# Design review of an antibody Fv against an AsnC/Lrp ligand-binding domain

The surface covered by this antibody Fv ran across helices, loops and adjoining strands, mixing charged side chains with nonpolar ones. It belonged to a transcription regulator AsnC/Lrp ligand binding domain-containing protein from Pseudomonadota.

Target sequence: MQTIFVMVKCQLGKAYDVAAAAVDKLDHVSEVYSISGQHDLMMKCTLDDDMDIGHFVTSELQLIDGITDTFTLITFNAFT

Starting design: VH: EVQLVQSGAEVKKPGASVKVSCKASGYSSTISYTHWVRQAPGQGLEWIGGIRPVFGLTFYRRKFQGRVTMTADTSTSTVYMELSSLRSEDTAVYYCARWGSGPYMSLAYWGQGTLVTVSS VL: DVQVTQSPSSLSASVGDRVTITCRSSQSVDPSYGGNDLSWYLHKPGKAPQLLIYEASTRASGVPDRFSGSGSGTDFTLTISSLQPEDFATYYCQQYDSGTFTFGQGTKVEIK

Predicted starting complex, target first:
Amino acid sequence: MQTIFVMVKCQLGKAYDVAAAAVDKLDHVSEVYSISGQHDLMMKCTLDDDMDIGHFVTSELQLIDGITDTFTLITFNAFT
Amino acid sequence: EVQLVQSGAEVKKPGASVKVSCKASGYSSTISYTHWVRQAPGQGLEWIGGIRPVFGLTFYRRKFQGRVTMTADTSTSTVYMELSSLRSEDTAVYYCARWGSGPYMSLAYWGQGTLVTVSS
Amino acid sequence: DVQVTQSPSSLSASVGDRVTITCRSSQSVDPSYGGNDLSWYLHKPGKAPQLLIYEASTRASGVPDRFSGSGSGTDFTLTISSLQPEDFATYYCQQYDSGTFTFGQGTKVEIK
Repeated sequence: MQTIFVMVKCQLGKAYDVAAAAVDKLDHVSEVYSISGQHDLMMKCTLDDDMDIGHFVTSELQLIDGITDTFTLITFNAFT
Repeated sequence: EVQLVQSGAEVKKPGASVKVSCKASGYSSTISYTHWVRQAPGQGLEWIGGIRPVFGLTFYRRKFQGRVTMTADTSTSTVYMELSSLRSEDTAVYYCARWGSGPYMSLAYWGQGTLVTVSS
Repeated sequence: DVQVTQSPSSLSASVGDRVTITCRSSQSVDPSYGGNDLSWYLHKPGKAPQLLIYEASTRASGVPDRFSGSGSGTDFTLTISSLQPEDFATYYCQQYDSGTFTFGQGTKVEIK
């Protein structure tokens, strides 16, 4: 399992609907946070080690109605 | 392409349990939302429930709540459906089915079906 | 619970006919969560169901152009523009809502 975070920009008034759809319809999305800044949401995604990250983002996540932009953060190690 | 292969036909007596397996092969097949649908003789398709193998979340149709258990083994890409307290009306072909890709809640991939016969 | 009703329950048609099947849901198929969560399937005895249409109007991969879907809200339609010999089957609509799937009772399309 690998973890990525995706920052998501939504159409005005769509952030709640996008968050709800991601949690309901995408197996790989575990948590969605409202954030400040240039993006509206942060999505924590858990993928199989053999999954193509780019394909997941473009062919599953970005197909949710109301998303205008995404920015993917690939993780390496947690510092504890 | 994802392929779904189910376990073989079962003959059970009333009151018993049956556990049907559904093994997926293909790229990234272990994470997909998997559903079970049955068709009794002369009847339409009936959704039983589904499992999200990541996180182990399950959704069961109210009719089956308390009699059905769905589990997954992500290491073998296999989902299981166990139906207990079997009755003659549970005689049906049981299908596993999965979504292909994207946020579309439709069943693109289907197993070959498993006939479960409940007879005394 | 959501109820989904198809009309007609059966029909007889000839090769080349235009066939229309309707699907009515007891609850609106709300696109606010990423589109119309309504799908159409073809089912022949002894075979697994085959996805034809998803998101109310999008054809699945490999599905011929003669199949089309339309509708929104509670009312949806599957149209076969020119019925072919392989199209004699039972057709099901299916609604998704919040983790649950509901199938219509089916429409059997028979040769006249």

All structures and binding outcomes here were computed, not measured. Residues are numbered sequentially along each chain, without an antibody numbering scheme. Each variant was made from the running best, initially the starting design, and compared with it.

## The rim and the CDR-H3 tip

The first variant combined tyrosine in place of heavy-chain Phe55 with leucine in place of light-chain Gly99. Predicted affinity was lowered. Phe55 had rested against target Val29 and Ser30, while Gly99 had grazed target Asp24. The variant could not be placed reliably, and neither mutation could be blamed alone.

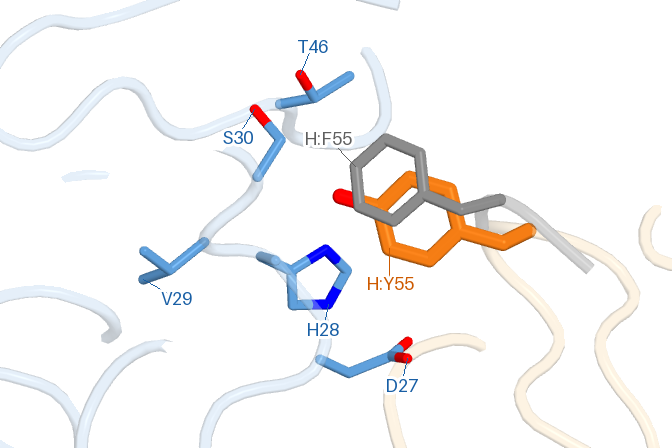
Tyrosine (orange) in place of heavy-chain Phe55 (gray), with target residues including Val29 and Ser30 in blue. In every panel, a dashed line is a polar contact in that particular model; a bond that most other predictions lack is treated as absent in the text.

Once glycine was introduced in place of heavy-chain Ser28, the modelled binder became neither appreciably tighter nor weaker. Serine had leaned on target Met51, whereas glycine kept no steady contact, suggesting that this rim interaction contributed little. Ser28 stayed.

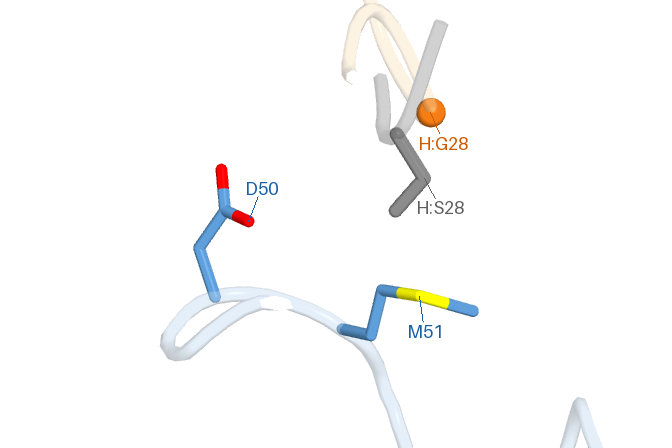
Glycine in place of heavy-chain Ser28, near target Asp50 and Met51.

With histidine in place of heavy-chain Gly102, computed affinity moved downward. This CDR-H3 glycine had lain just within reach of target Leu26, Ser59, Glu60 and Leu63. No dependable pose emerged for histidine, whose ring may have lacked room there.

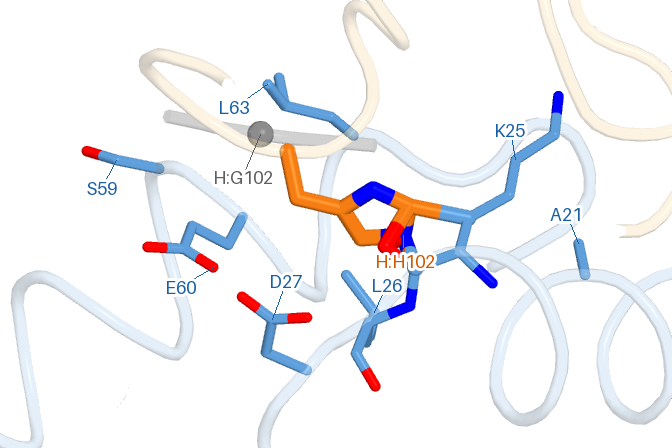
Histidine in place of heavy-chain Gly102, with target Leu26, Ser59, Glu60 and Leu63.

The verdict on lysine in place of heavy-chain Pro103 was greatly reduced predicted binding. Proline had nestled against target Lys25, Glu60, Leu63 and Ile64. The variant's pose was uncertain, but a positive charge probably suited neither the nonpolar side chains nor the nearby target lysine.

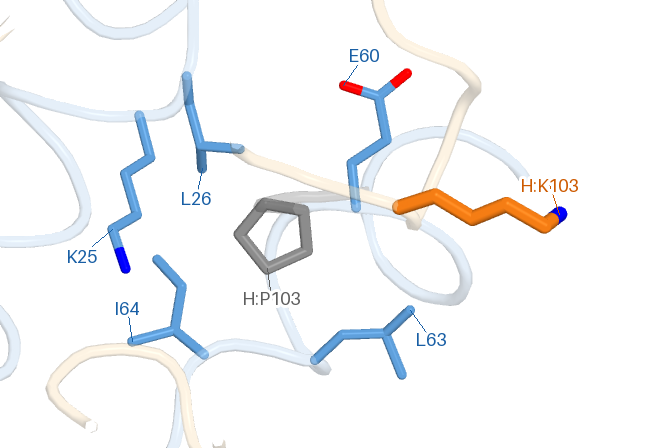
Lysine in place of heavy-chain Pro103, laid onto the earlier pose beside target Lys25, Leu63 and Ile64.

## Around target Asp27 and His28

With arginine in place of heavy-chain Tyr33, the binder was predicted to hold the target more firmly. Arginine kept tyrosine's packing and backbone hydrogen bond with target Asp27, adding a salt bridge to it and a hydrogen bond to the backbone of target Asp24. Pairing with the acidic loop probably drove the gain. Nearby, heavy-chain Ile31 reached target Thr46, and heavy-chain Arg52 moved its hydrogen bonds along the target backbone from Val23 and Asp24 to Asp27 and Val29. This became the running best.

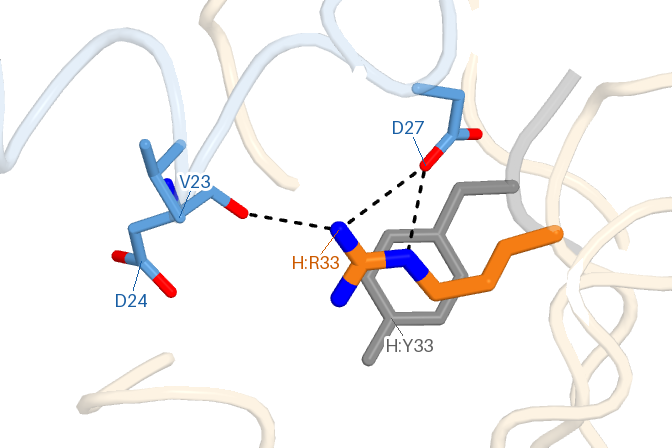
Arginine in place of heavy-chain Tyr33, with target Val23, Asp24 and Asp27.

The next variant carried tryptophan in place of heavy-chain Arg52. Expected affinity was sharply lowered. Arginine had formed a salt bridge with target Asp27 besides bonding to the loop's backbone. Tryptophan gave no trustworthy pose, and its rigid, neutral ring presumably could not reproduce that network.

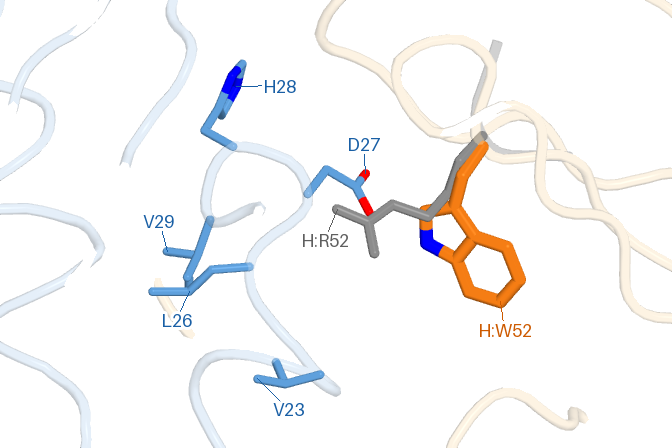
Tryptophan in place of heavy-chain Arg52, laid onto the earlier pose beside target Asp27 and Val29.

Once phenylalanine stood in place of heavy-chain Ile31, predicted binding was about as tight as before. The ring kept contact with target Met1, His28, Thr46 and Asp48, but not Leu47. Heavy-chain Ser29 gained hydrogen bonds to target His28 and Asp48, while heavy-chain Arg52 traded some contact with target Asp27 for a bond to the Val23 backbone. These shifts may have cancelled out, and Ile31 stayed.

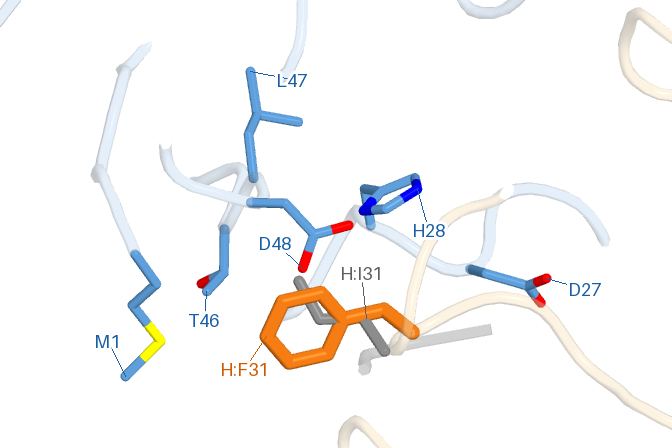
Phenylalanine in place of heavy-chain Ile31, with target Met1, His28, Thr46 and Asp48.

## The helices and the neighbouring strands

With phenylalanine in place of heavy-chain Ser101 and arginine in place of light-chain Tyr33, computed affinity hardly moved. Ser101 had only brushed target Glu60, whereas phenylalanine lay against Glu60 and Leu63. Heavy-chain Tyr27 and Gly102 also engaged that glutamate. The light-chain tyrosine had covered target Asp17, Ala20, Ala21 and Lys25, but arginine packed only against Ala20, with a backbone hydrogen bond to Lys25. Gains on one side may have offset losses on the other. Neither mutation was kept.

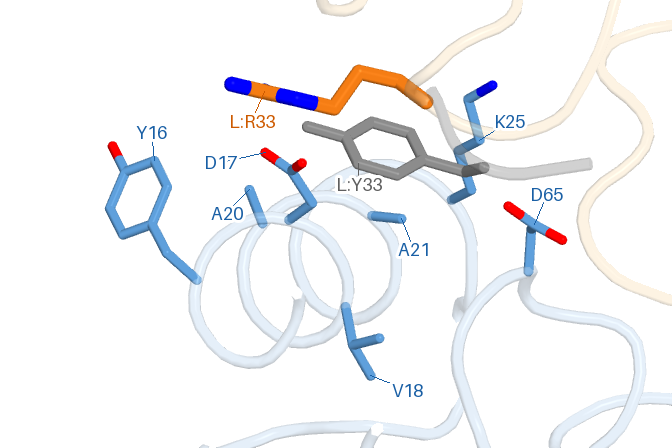
Arginine in place of light-chain Tyr33, with target Asp17, Ala20, Ala21 and Lys25.

The verdict on leucine in place of heavy-chain Val54 was improved predicted binding. This CDR-H2 valine had scarcely reached target Met1, while leucine settled against target Thr46 on a strand. The longer nonpolar side chain apparently fitted better, although heavy-chain Trp99 lost a hydrogen bond to target Asp27. Leu54 was carried forward.

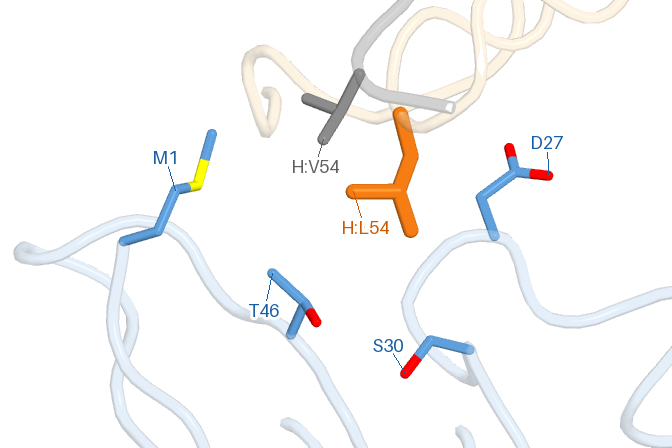
Leucine in place of heavy-chain Val54, with target Met1, Ser30 and Thr46.

## The charged centre

With lysine in place of heavy-chain Arg33, the modelled binder held the target less firmly. Lysine preserved the hydrogen bonds to target Asp24 and Asp27, but both this position and heavy-chain Arg52 lost their salt bridges to Asp27. Positive charge alone seemed insufficient without arginine's reach and broad guanidinium group.

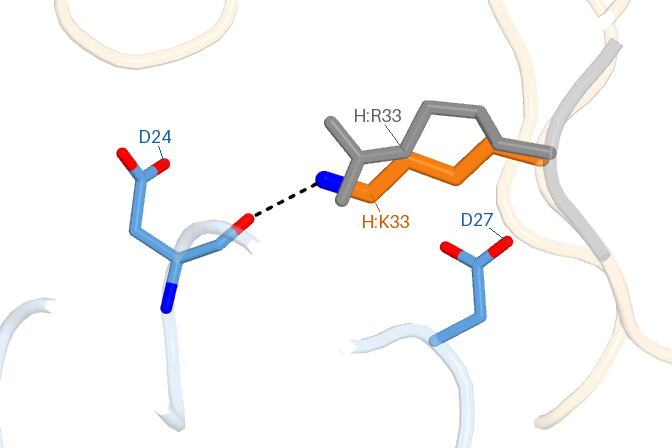
Lysine in place of heavy-chain Arg33, with target Asp24 and Asp27.

Another variant put tyrosine in place of light-chain Asp37. Relative to the running best, predicted affinity was greatly lowered. The CDR-L1 aspartate had formed a salt bridge with target Lys25. No reliable pose was obtained, though losing the charge and adding a bulky ring were both plausible causes.

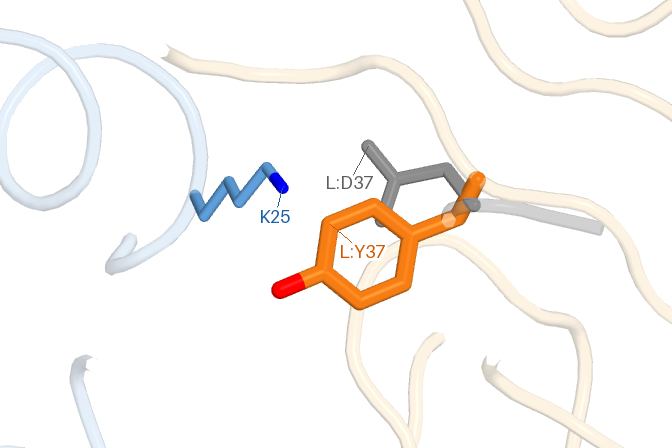
Tyrosine in place of light-chain Asp37, laid onto the earlier pose beside target Lys25.

Once arginine was introduced in place of heavy-chain Ser32, the Fv became a tighter binder in the predictions. Serine had only skimmed target Asp27 and His28. Arginine extended to a salt bridge with target Glu60, the likely source of the gain. Heavy-chain Ser101 also closed onto that glutamate, and heavy-chain Arg52 gained hydrogen bonds to the target backbone at Val23 and Leu26. Arg32 joined the running best.

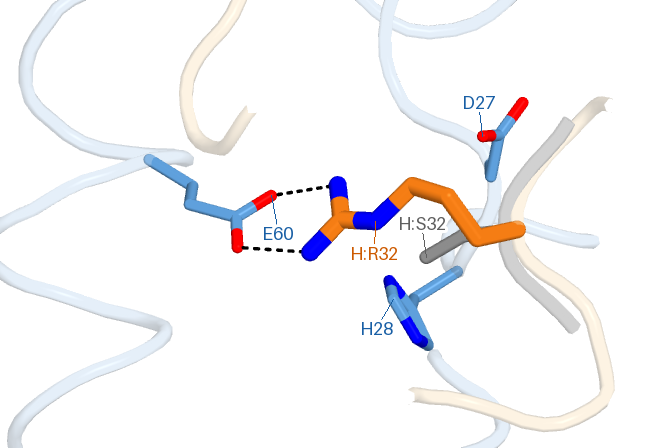
Arginine in place of heavy-chain Ser32, with target Asp27, His28 and Glu60.

## Beside target Asp48 and Ser30

With leucine in place of heavy-chain Thr30 and threonine in place of heavy-chain Trp99, computed affinity moved upward. Leucine kept the backbone hydrogen bond to target Asp48 but exchanged threonine's side-chain bond and packing there for contact with target Met1. Position 99 remained marginal, brushing target Lys25 and Asp27 before and only Asp27 afterward. Heavy-chain Gly102 gained a backbone hydrogen bond to target Glu60. Both mutations were carried forward, though this variant could not separate their effects.

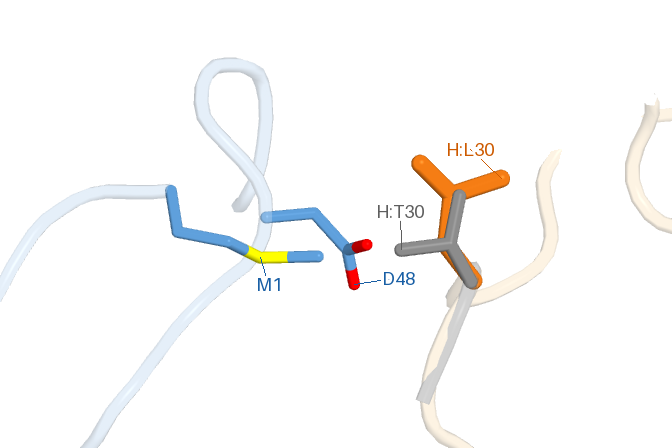
Leucine in place of heavy-chain Thr30, with target Met1 and Asp48.

The verdict on threonine back in place of heavy-chain Leu30 was essentially unchanged predicted binding. Threonine recovered its hydrogen bond and packing with target Asp48 and gave up Met1. This reversal pointed to heavy-chain Thr99 as the source of the preceding gain, which its sparse contacts did not explain. Leu30 stayed.

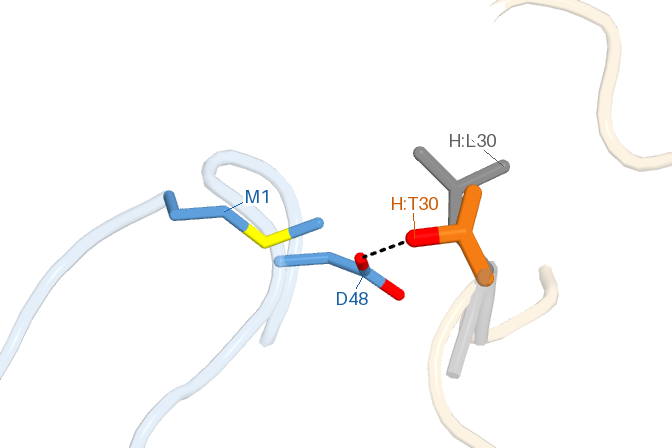
Threonine in place of heavy-chain Leu30, with target Met1 and Asp48.

With isoleucine in place of heavy-chain Phe55, the binder was expected to hold the target more firmly. Both side chains rested on target Ser30, so the difference seemed to lie nearby. Heavy-chain Leu30 and Leu54 gained packing against target Asp48 and His28 respectively, and heavy-chain Arg32 added a salt bridge to target Asp27. The smaller side chain may have let the loops settle closer. Ile55 was kept.

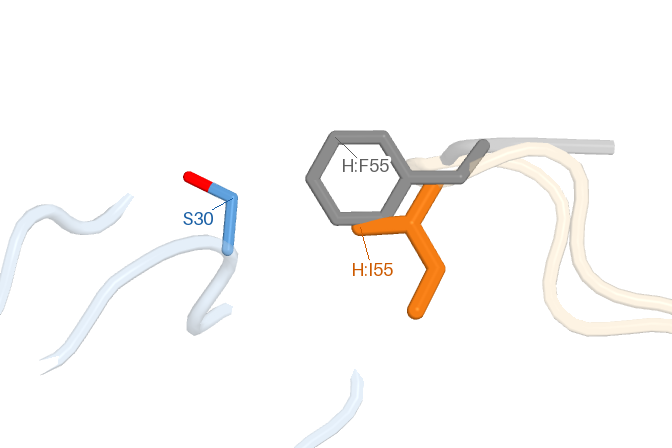
Isoleucine in place of heavy-chain Phe55, with target Ser30.

## Around target Glu60 and Leu63

The next mutation was isoleucine in place of heavy-chain Pro103. Predicted affinity was neither clearly raised nor lowered. Isoleucine retained the contacts with target Lys25, Leu63 and Ile64 and added Leu26. Taken with the lysine variant, this suggested that nonpolar character mattered more than the proline ring. Pro103 stayed.

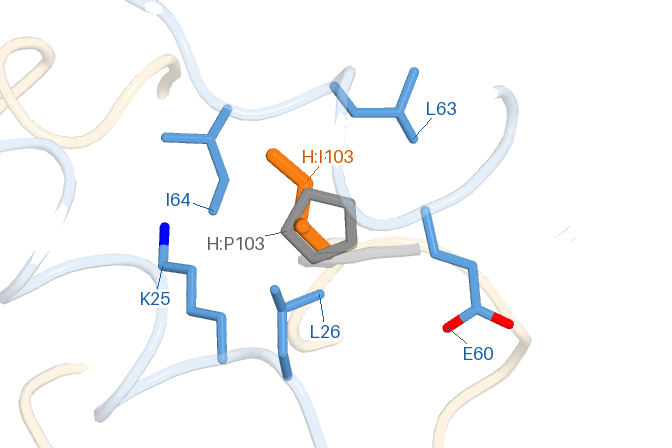
Isoleucine in place of heavy-chain Pro103, with target Lys25, Leu26, Leu63 and Ile64.

Once tyrosine stood in place of heavy-chain Arg32, the modelled binder became weaker. Tyrosine lay against target Asp27 and His28 and hydrogen-bonded to the histidine, but the salt bridges to Asp27 and Glu60 disappeared. Heavy-chain Ile31 gained packing, while its neighbours Ser29 and Leu30 lost their hold on target His28 and Asp48 respectively. The new contacts apparently could not replace the charge pairing.

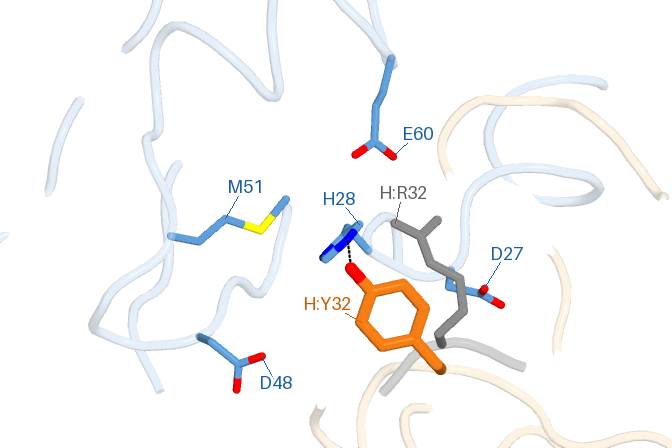
Tyrosine in place of heavy-chain Arg32, with target Asp27, His28 and Glu60.

## The whole interface

The best design overall was the variant that introduced heavy-chain Ile55, with predicted binding far better than the start's. It also carried heavy-chain Leu30, Arg32, Arg33, Leu54 and Thr99, with an unchanged light chain, and its interface was modelled with confidence.

Final design: VH: EVQLVQSGAEVKKPGASVKVSCKASGYSSLIRRTHWVRQAPGQGLEWIGGIRPLIGLTFYRRKFQGRVTMTADTSTSTVYMELSSLRSEDTAVYYCARTGSGPYMSLAYWGQGTLVTVSS VL: DVQVTQSPSSLSASVGDRVTITCRSSQSVDPSYGGNDLSWYLHKPGKAPQLLIYEASTRASGVPDRFSGSGSGTDFTLTISSLQPEDFATYYCQQYDSGTFTFGQGTKVEIK

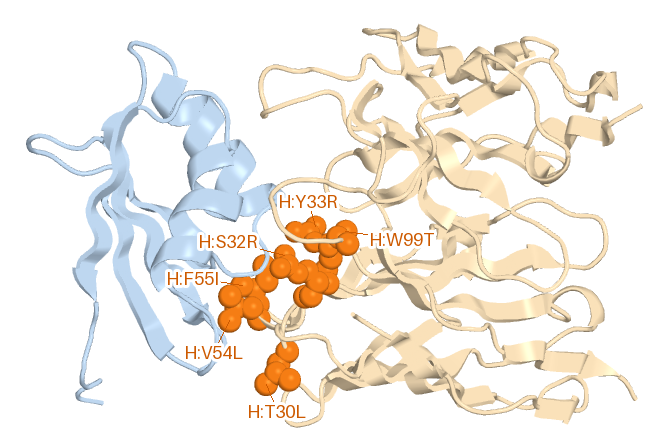
The final complex, with the target pale blue, the binder pale orange and side chains that differ from the start as orange spheres.

The predictions favored arginine at heavy-chain positions 32, 33 and 52, surrounding target Asp27, reaching Glu60 and bonding to the exposed backbone. They also favored keeping light-chain Asp37 opposite target Lys25. Around this charged centre, they preferred aliphatic heavy-chain residues: leucine at 54 and isoleucine at 55 against the strands, and proline or isoleucine at 103 against target Leu63 and Ile64. Glycine at heavy-chain 102 and, by inference, threonine at 99 fared better than the larger residues tried, while heavy-chain positions 28, 30 and 31 tolerated their alternatives.

The changes to avoid, by these predictions, were aromatic rings in place of the salt-bridging residues, lysine at heavy-chain 33 or 103, and histidine at heavy-chain 102.